# What does this acidic, greasy surface ask of an antibody?

How does an antibody hold a surface that mixes negative charge with exposed greasy side chains? Charged groups call for partners of opposite charge, nonpolar ones call for side chains that can cover them, and the two kinds sit close together here. The target is a DUF1540 domain-containing protein from Bacteria, and the binder is an antibody Fv made of two chains, VH and VL. Every structure and every outcome described here is computed; none has been measured.

Target: MIKTVIEMPRVSQCEMVGCVYNSKKRCHAKAITVGDFLSPECDTYLPGSAHVTQVKTDAGVGACKVIGCEFNTDYECSPDEVQLGHQDGMVRCLSYQER

Starting design, the first template: VH: EVQLVQSGAEVKKPGASVKVSCKASGYIFTHGSMYWVRQAPGQGLEWIGEIKVGYLITNFNEKFKSRATLTVDTSTSTAYLELSSLRSEDTAVYYCARVDILFYWGQGTLVTVSS VL: DIQMTQSPSSLSASVGDRVTITCKASQNIKNYVAWFQQKPGKAPKGLIYSASNLQSGVPSRFSGSGSGTDFTLTISSLQPEDFATYYCQQFRSYPLTFGQGTKVEIK

Predicted complex (target, then binder):
Amino acid sequence: MIKTVIEMPRVSQCEMVGCVYNSKKRCHAKAITVGDFLSPECDTYLPGSAHVTQVKTDAGVGACKVIGCEFNTDYECSPDEVQLGHQDGMVRCLSYQER
Amino acid sequence: EVQLVQSGAEVKKPGASVKVSCKASGYIFTHGSMYWVRQAPGQGLEWIGEIKVGYLITNFNEKFKSRATLTVDTSTSTAYLELSSLRSEDTAVYYCARVDILFYWGQGTLVTVSS
Amino acid sequence: DIQMTQSPSSLSASVGDRVTITCKASQNIKNYVAWFQQKPGKAPKGLIYSASNLQSGVPSRFSGSGSGTDFTLTISSLQPEDFATYYCQQFRSYPLTFGQGTKVEIK
Repeated sequence: MIKTVIEMPRVSQCEMVGCVYNSKKRCHAKAITVGDFLSPECDTYLPGSAHVTQVKTDAGVGACKVIGCEFNTDYECSPDEVQLGHQDGMVRCLSYQER
Repeated sequence: EVQLVQSGAEVKKPGASVKVSCKASGYIFTHGSMYWVRQAPGQGLEWIGEIKVGYLITNFNEKFKSRATLTVDTSTSTAYLELSSLRSEDTAVYYCARVDILFYWGQGTLVTVSS
Repeated sequence: DIQMTQSPSSLSASVGDRVTITCKASQNIKNYVAWFQQKPGKAPKGLIYSASNLQSGVPSRFSGSGSGTDFTLTISSLQPEDFATYYCQQFRSYPLTFGQGTKVEIK
């Protein structure tokens, strides 16, 4: 069976160290989804004191629901990488730019 | 596929509280927001507020902020609206709605406030 | 708060008619508008999101257009099941607000 390769923007940093997927400010989920409709928060955030142990690869951005972002084309994020940060109690895409 | 099933109709007296439930299925409950909307008899739709389920962060229409509480139970995939200090003008059908890219609505819960 | 003003408030139409409903926002909301259909005694049903995108399972006779402050919902050939009340909603900023509704009745 041929393995499909899907190119996604890399999550290069995430400031929310309280997330299960976070290790040393890196996200180790396979992919994240960004946003609800109105704002660019990380939809994959999972709070917890135990963290994942498989830390070989950084997460990709699997989809972006923030249609007002300049970098959103057809629900996909266009940059090579994004950064996530802690804002107002949420994990938010800091690369977000309003159209 | 996505389903939102709400609790049954309620009859309340002025000054009481009501708690409406909304059980979700067919999606990852902690992804995105749950809206609450109401509709008084013969009237239009009025947004009460939302809860961002994964973060437990709420945003309210200021009209309801002092009386409304939005909570979730992730173990049962259920969202709750509690509205206190009920008045007769709170008589309405209360809807939950999942907000993602697509909009899915519960069937509604009639709350009647009368003495 | 952003006010959404629909027109007309009601209309009468025959099956097969082209129906146009407009919604005006009190300030620029870009394309952050959705349209809903509500039949008597039923919950609202999503039709259009982001001004012009048809929600899955919605017949192609429904279409949306507009940006900024002026938005339009069009039903190209009205069907018996389309007699309902239609609402627009802005989702540009809190609090989220609805238009007052447009009732479409059979002539």

Residues are numbered sequentially along each chain as shown. On the target, Asp36, Glu41, Asp43 and Glu98 supply negative charge, while Lys65 is a positive exception. Phe37, Leu38, Tyr45, Ile67 and Met90 offer nonpolar or aromatic surface. Each step below edits the current template, and the edits are kept only if the prediction improves.

## VH Tyr55→Lys + VL Phe91→Asp

What happens if Tyr55 in CDR-H2 becomes a lysine while Phe91 in CDR-L3 becomes an aspartate? The pair brings a predicted loss, so the template stays as it was. Tyr55 touches the target's Glu41, Tyr45 and Met90 and hydrogen-bonds to the backbone of Cys42 and Val91; Phe91 covers target Phe37 and Leu38. The new side chains cannot be placed reliably. A likely reason is that both edits put charge where aromatic rings had met nonpolar surface, though the shares of the two cannot be separated.

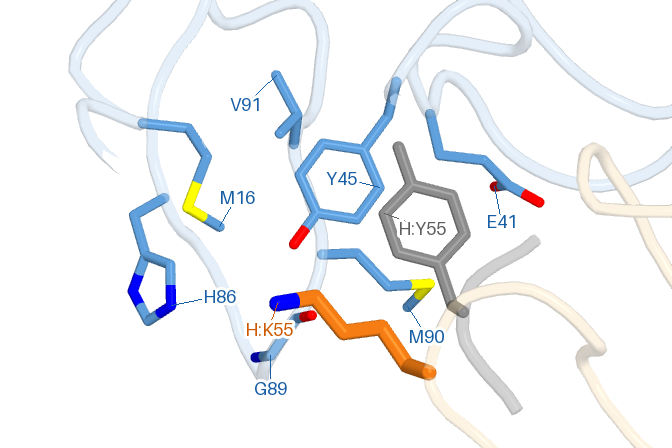
VH Tyr55→Lys laid onto the earlier design's pose, with the old side chain in gray, the new one in orange and target residues including Glu41, Tyr45, Met90 and Val91 in blue. Only one of the repeated predictions is pictured each time, with dashes for its possible hydrogen bonds; the text goes by what most predictions agree on, which may be fewer bonds.

## VH Tyr55→Phe + VL Tyr32→Arg

Can the ring at VH 55 do without its hydroxyl, if Tyr32 in CDR-L1 also becomes an arginine? Together these edits are predicted to impair binding, and neither is kept. Phenylalanine keeps the aromatic ring but cannot make the side-chain hydrogen bonds that Tyr55 makes to Cys42 and Val91, which may be part of the cost. VL Tyr32 rests against target Ile67 and Gly68, and the model gives no dependable view of what Arg32 does instead. The blame stays shared.

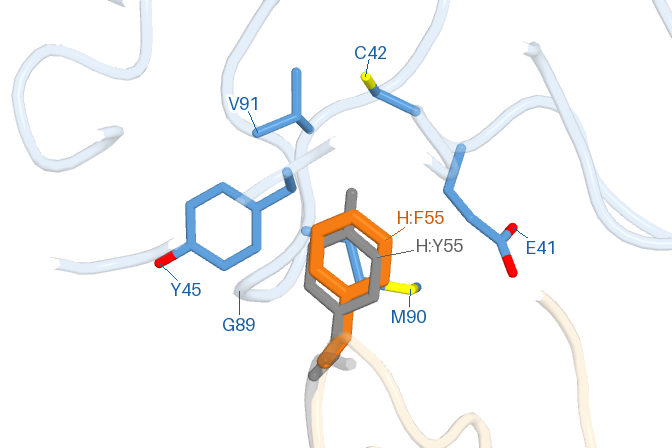
VH Tyr55→Phe laid onto the earlier design's pose, with target residues Glu41, Cys42, Tyr45, Met90 and Val91.

## VH Tyr55→Ile + VH Asp100→Ser + VL Tyr94→His

Would a branched aliphatic side chain serve at VH 55, with Asp100 in CDR-H3 changed to serine and Tyr94 in CDR-L3 to histidine? Predicted affinity falls, and the template is unchanged. Isoleucine has neither ring nor hydroxyl, serine lacks the charge with which Asp100 forms a salt bridge to target Lys65, and Tyr94 had covered Leu38. Any of these could contribute, but with no trustworthy placement for the new residues, the step cannot say which matters most.

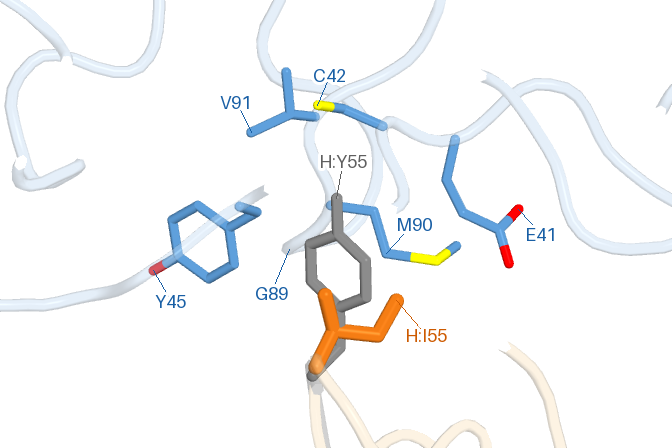
VH Tyr55→Ile laid onto the earlier design's pose, with target residues Glu41, Cys42, Tyr45, Met90 and Val91.

## VH Lys52→Thr + VH Ile57→His + VH Ile101→Trp

What if three heavy-chain contacts change at once: Lys52 and Ile57 in CDR-H2 to threonine and histidine, and Ile101 in CDR-H3 to tryptophan? The result is a predicted loss, and all three edits are dropped. Lys52 pairs with the target's Asp36 and Glu41 and hydrogen-bonds to Ser39, Ile57 sits against Gly89 and Met90, and Ile101 meets Phe37, Lys65 and Tyr75. Threonine cannot replace the positive charge, a plausible cost next to two acids. The new contacts are unresolved, and the three effects remain tangled.

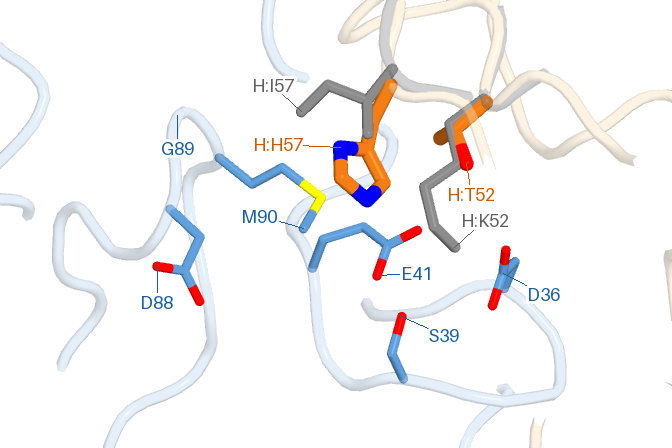
VH Lys52→Thr and Ile57→His laid onto the earlier design's pose, with target residues Asp36, Ser39, Glu41, Gly89 and Met90.

## VH Gly54→Leu

Does it help to give CDR-H2 a nonpolar side chain at position 54, where glycine has none? It does, with a large predicted gain, and Leu54 joins the template. Gly54 has only a marginal contact with the target's Tyr45, whereas Leu54 lies against both Asp43 and Tyr45. The hydrogen bond from VH His31 to the backbone of Asp43 disappears, yet the prediction still favors the edit. The added nonpolar contact with Tyr45 probably accounts for much of the gain.

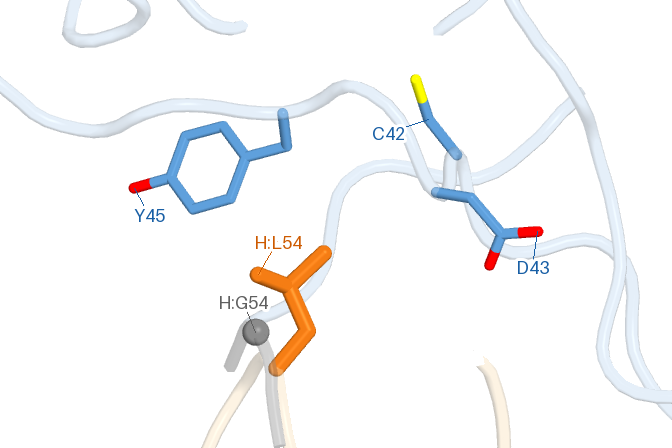
VH Gly54→Leu, with target residues Cys42, Asp43 and Tyr45.

## VH Leu54→Gly + VH Phe103→Asp + VL Asn53→Lys

Can a new charge in CDR-L2, Asn53→Lys, offset a return to glycine at VH 54 and an aspartate in place of Phe103 in CDR-H3? No: predicted affinity falls steeply, and the template keeps Leu54, Phe103 and Asn53. Lys53 does gain a salt bridge with the target's Asp74. Against that, Gly54 makes only slight contact with Tyr45 and Pro47, and Asp103 has no lasting contact where Phe103 had covered Phe37. Losing two nonpolar contacts may outweigh one new ion pair, but the step does not divide the loss between them.

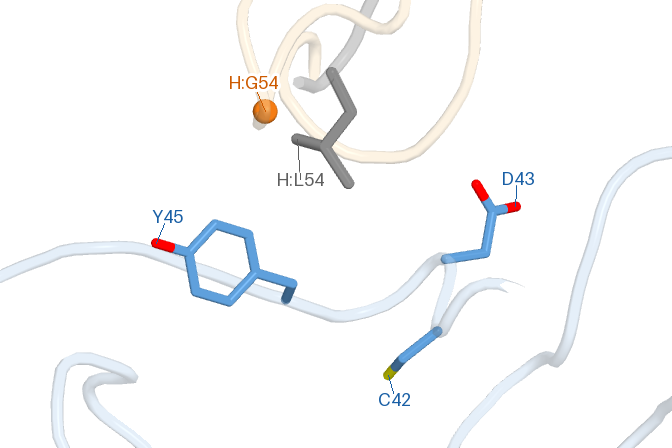
VH Leu54→Gly, with target residues Cys42, Asp43 and Tyr45.

## VH Ile101→Ala + VL Tyr32→Phe

How much rides on the bulk of VH Ile101 and the hydroxyl of VL Tyr32? Little as a pair, it seems: predicted affinity is about level, and neither edit is carried forward. Ala101 loses the contacts that Ile101 makes with target Phe37, Lys65 and Tyr75. Phe32 gives up a hydrogen bond to Glu98 but touches Gly68 and Glu98. Either both changes are tolerated or one offsets the other; the contacts do not settle it.

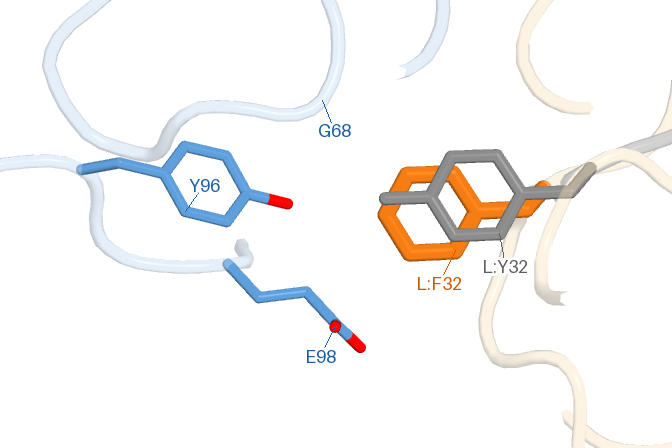
VL Tyr32→Phe, with target residues Gly68, Tyr96 and Glu98.

## VL Val33→Leu

Does a slightly larger nonpolar residue at position 33 of CDR-L1 change anything? The prediction barely moves, and the template keeps valine. Neither Val33 nor Leu33 has a steady contact with the target. A small change of size away from the interface would be expected to matter little.

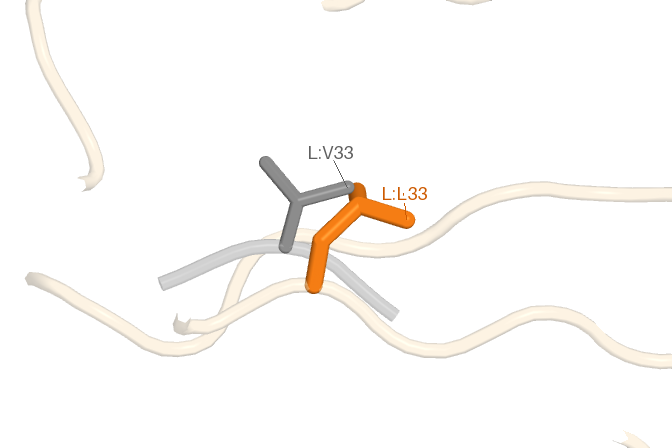
VL Val33→Leu, with no target residue close enough to be drawn.

## VH Leu54→Gly + VH Asp100→His + VL Asn53→Thr

What follows when VH 54 returns to glycine, Asp100 becomes histidine and VL Asn53 becomes threonine? A large predicted loss follows, and the template stands. The edits remove Leu54's contact with target Asp43 and Tyr45 and replace the aspartate that pairs with Lys65. Histidine cannot supply that negative charge, so both heavy-chain changes are plausible culprits. Asn53 had no steady contact to lose, and the variant's own contacts are too uncertain to read.

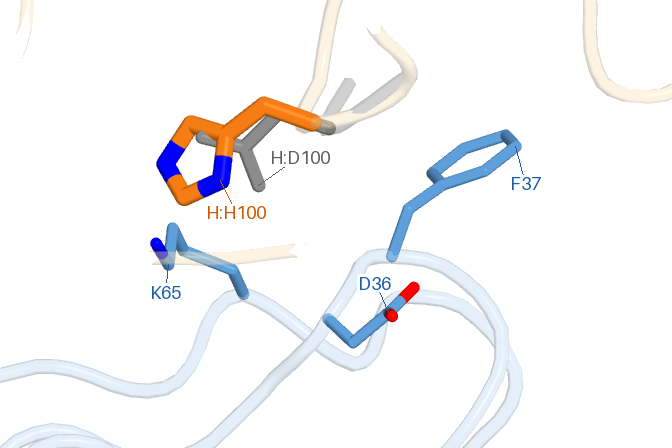
VH Asp100→His laid onto the earlier design's pose, with target residues Asp36, Phe37 and Lys65.

## VH Ser33→Arg + VL Tyr49→Asn + VL Ser50→Tyr

Can the interface gain from an arginine at Ser33 in CDR-H1, with framework Tyr49 turned to asparagine and Ser50 in CDR-L2 to tyrosine? The three together are predicted to improve binding, and all enter the template. Ser33 only hydrogen-bonds to the target's Asp36; Arg33 forms a salt bridge with it, touches Leu38 and hydrogen-bonds to Ser39. Tyr50 covers Phe37, Ile67 and Gly68 and hydrogen-bonds to the backbone of Phe37, where Ser50 had little contact. Asn49 gives up Tyr49's hydrogen bond to Tyr75 but lies against Phe37. Charge matched to Asp36 and a ring on nonpolar surface both make sense, but the gain belongs to the set.

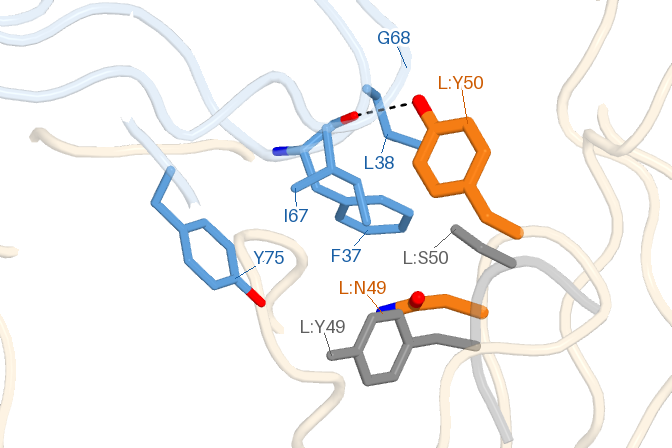
VL Ser50→Tyr and Tyr49→Asn, with target residues Phe37, Leu38, Ile67, Gly68 and Tyr75.

## VH Leu54→Arg

With target Asp43 so near, would a positive charge at VH 54 do better than leucine? The prediction says otherwise, with a large loss, and Leu54 stays. Leucine touches Asp43 and Tyr45, while the arginine has no dependable placement. Opposite charge alone evidently does not rescue this position in the model; the loss of a compact nonpolar side chain may be why, though the contacts cannot confirm it.

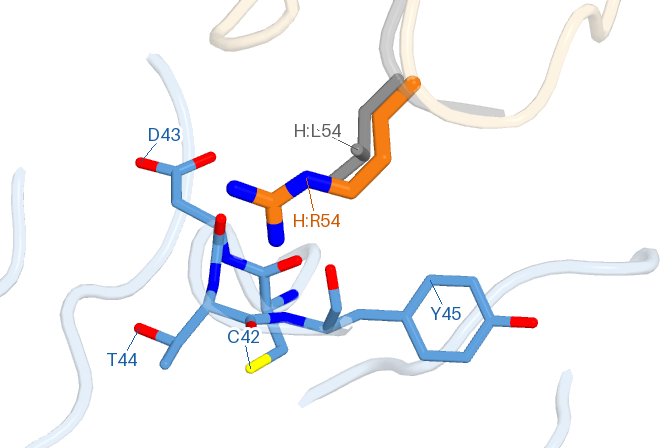
VH Leu54→Arg laid onto the earlier design's pose, with target residues Cys42, Asp43, Thr44 and Tyr45.

## VH Tyr55→Trp

If an aromatic ring matters at VH 55, is a larger one as good? Tested alone, tryptophan brings a sharp fall in predicted affinity, and Tyr55 is retained. The tyrosine contacts target Glu41, Tyr45, Met90 and Val91 and hydrogen-bonds to the backbone of Cys42 and Val91. Tryptophan is aromatic but bulkier and has no hydroxyl, so either difference could be costly. Its actual contacts are not resolved.

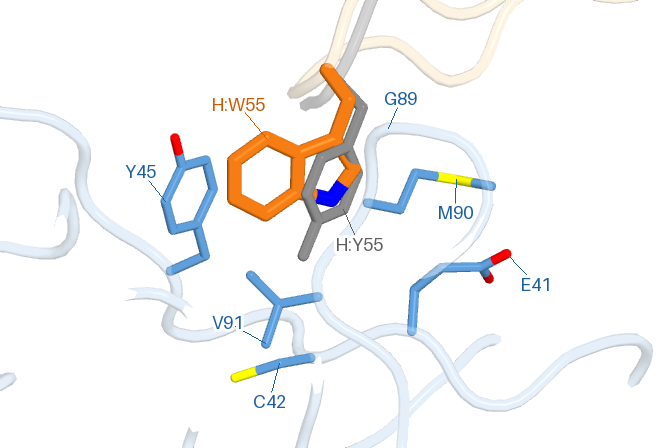
VH Tyr55→Trp laid onto the earlier design's pose, with target residues Glu41, Cys42, Tyr45, Met90 and Val91.

## VH Ile57→Gly

What is the side chain of Ile57, near the end of CDR-H2, worth? A great deal, by this prediction: removing it causes a large loss, and isoleucine stays. Ile57 rests against the target's Gly89 and Met90. Glycine has no side chain to cover Met90, which is the simplest explanation, although the variant's pose is not reliable.

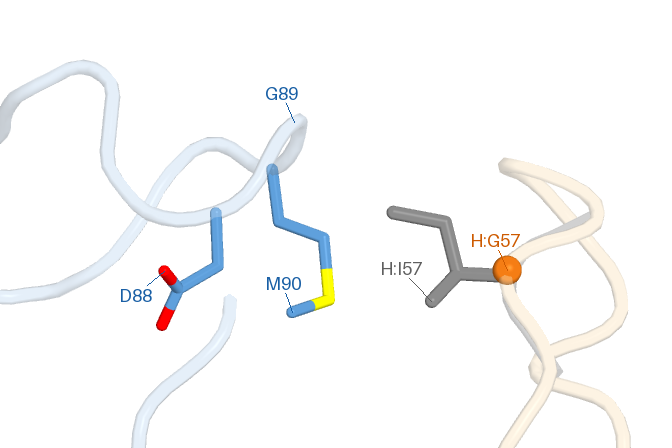
VH Ile57→Gly laid onto the earlier design's pose, with target residues Asp88, Gly89 and Met90.

## VL Lys30→Ile

Does Lys30 in CDR-L1 need its charge, or would a nonpolar side chain do? Isoleucine is predicted to impair binding severely, so the lysine is kept. Lys30 touches the target's Glu98 and forms a salt bridge with it. An uncharged residue cannot do the same, and that likely explains the loss, even though the model does not settle where Ile30 goes.

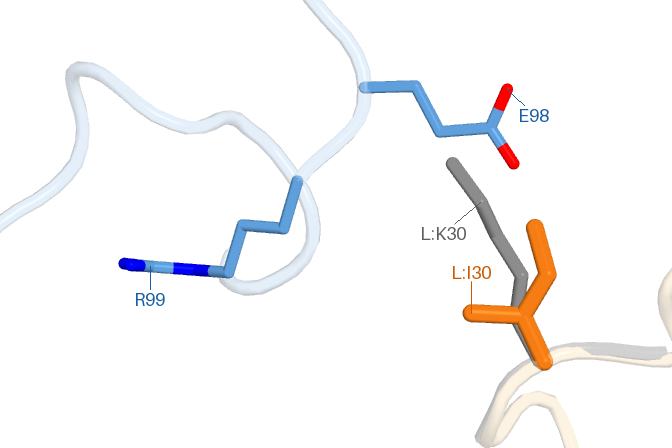
VL Lys30→Ile laid onto the earlier design's pose, with target residues Glu98 and Arg99.

## VH Tyr55→Ser

Is a hydroxyl enough at VH 55 without the ring? Apparently not: the single edit carries a large predicted loss, and the template is unchanged. Serine can still hydrogen-bond, but it is far too small to replace the surface Tyr55 lays against Glu41, Tyr45, Met90 and Val91. That missing bulk is the probable cause, with the new contacts again left unclear.

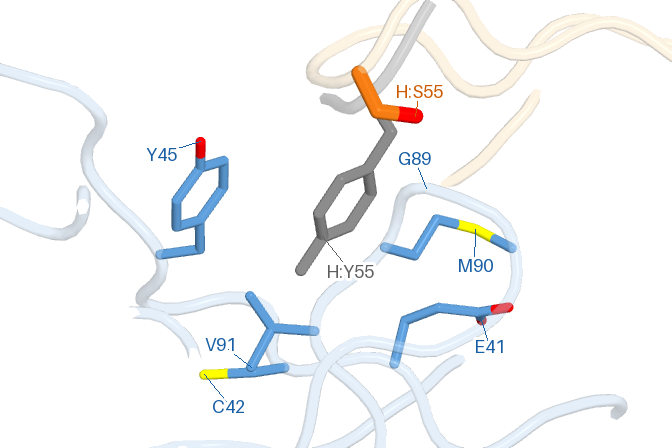
VH Tyr55→Ser laid onto the earlier design's pose, with target residues Glu41, Cys42, Tyr45, Met90 and Val91.

## VH Ile57→Met

Must VH 57 be isoleucine, or will another nonpolar side chain do? Methionine leaves predicted affinity about where it was, and the template keeps Ile57. Both residues touch target Gly89 and Met90, though Lys52 loses its own contact with Met90 in the variant. Similar size and polarity plausibly explain the similar result.

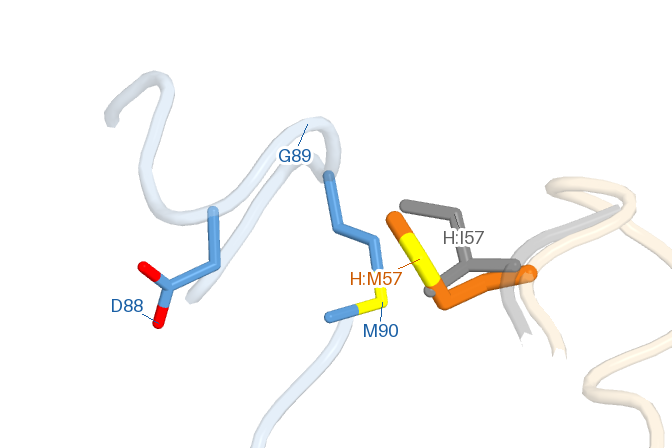
VH Ile57→Met, with target residues Asp88, Gly89 and Met90.

## VH Tyr55→Leu

Could leucine, so useful next door at 54, also serve at VH 55? It could not, according to the model: predicted affinity drops heavily, and tyrosine remains. Leucine is nonpolar and fairly large, but it has no ring and cannot form the side-chain hydrogen bonds to Cys42 and Val91. Those missing features are the likely reason, in the absence of a clear pose.

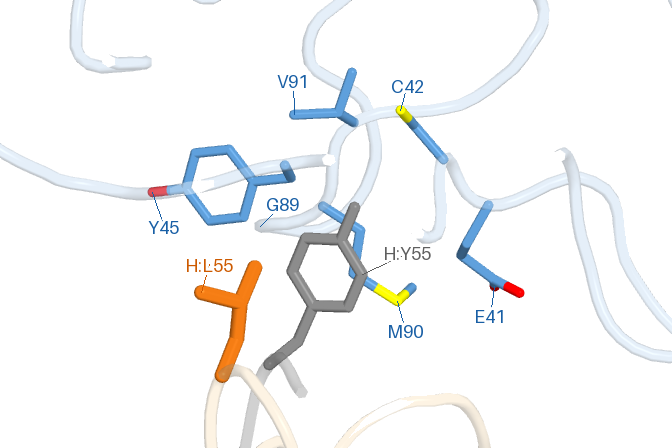
VH Tyr55→Leu laid onto the earlier design's pose, with target residues Glu41, Cys42, Tyr45, Met90 and Val91.

## VH Lys52→Arg + VL Tyr32→Arg

What do two arginines bring, one replacing Lys52 in CDR-H2 and the other Tyr32 in CDR-L1? They bring a predicted gain, and both are carried forward. Lys52 pairs with the target's Glu41; Arg52 pairs with both Glu41 and Asp43 and keeps contact with Met90. Tyr32 hydrogen-bonds to Glu98, whereas Arg32 forms a salt bridge with it and hydrogen-bonds to the backbone of Gly68 and Arg99. VH Arg33 also gains a salt bridge with Glu41, while its contact with Leu38 is lost. More positive charge facing acidic residues fits the gain, but the two edits are not separated.

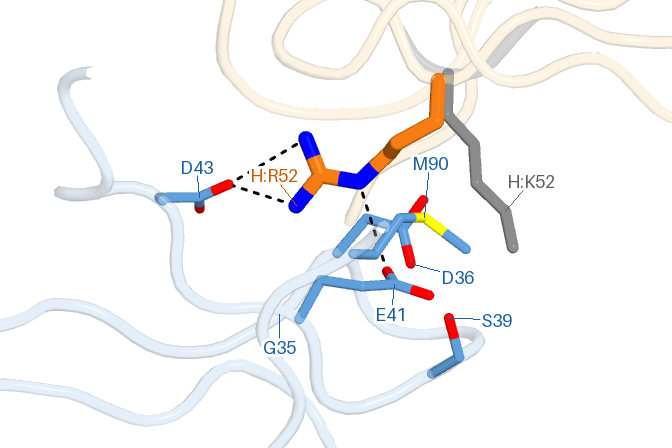
VH Lys52→Arg, with target residues Asp36, Ser39, Glu41, Asp43 and Met90.

## Which design comes out ahead?

The template after the double-arginine step is the overall best, with a large predicted gain over the starting design. It carries VH Ser33→Arg + Lys52→Arg + Gly54→Leu and VL Tyr32→Arg + Tyr49→Asn + Ser50→Tyr. The model is only moderately confident in its interface.

Final design: VH: EVQLVQSGAEVKKPGASVKVSCKASGYIFTHGRMYWVRQAPGQGLEWIGEIRVLYLITNFNEKFKSRATLTVDTSTSTAYLELSSLRSEDTAVYYCARVDILFYWGQGTLVTVSS VL: DIQMTQSPSSLSASVGDRVTITCKASQNIKNRVAWFQQKPGKAPKGLINYASNLQSGVPSRFSGSGSGTDFTLTISSLQPEDFATYYCQQFRSYPLTFGQGTKVEIK

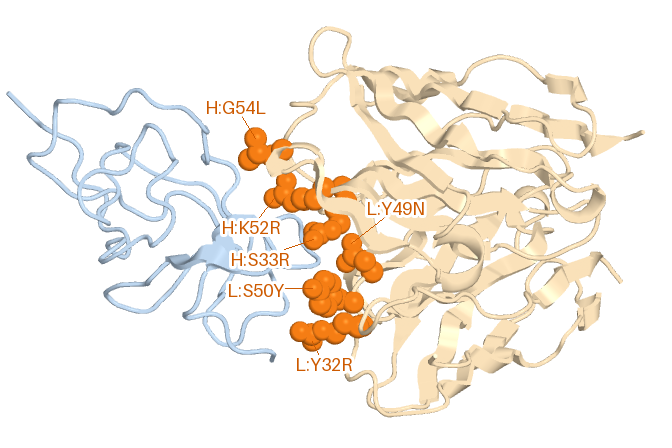
The whole final complex, with the target in pale blue, the binder in pale orange and the side chains that differ from the start as orange spheres.

## What does this target want from a binder?

Where should a designer begin? The predictions favor CDR-H2 as the firmest anchor. VH 55 wants tyrosine: lysine, phenylalanine and isoleucine all appear in losing combinations, and tryptophan, serine and leucine each lose heavily alone. Ring, size and hydroxyl seem to be needed together. VH 54 favors leucine over glycine or arginine, for contact with the target's Asp43 and Tyr45. VH 57 wants a nonpolar side chain over Met90; isoleucine and methionine are predicted to be about equal, and glycine is costly.

Where does positive charge belong? At VL 30, lysine opposite Glu98 is strongly favored over isoleucine. Arginines at VH 33, VH 52 and VL 32 face Asp36, Glu41, Asp43 and Glu98 in the best design, but each arrived with other edits. Arg32 also appears in a losing pair, so its value is less certain.

What covers the target's Phe37 and Leu38? Aromatic side chains at VL 50, VL 91 and VH 103 do so in the final model, again on evidence from combined edits. Aspartate at VH 100 pairs with Lys65, and both combinations that replace it lose.

What is best avoided? The predictions warn against trimming CDR-H2 side chains to glycine or serine, and against assuming that a nearby acid always welcomes arginine, as VH 54 shows. Charge pays where it finds a partner without giving up nonpolar contact that the interface relies on.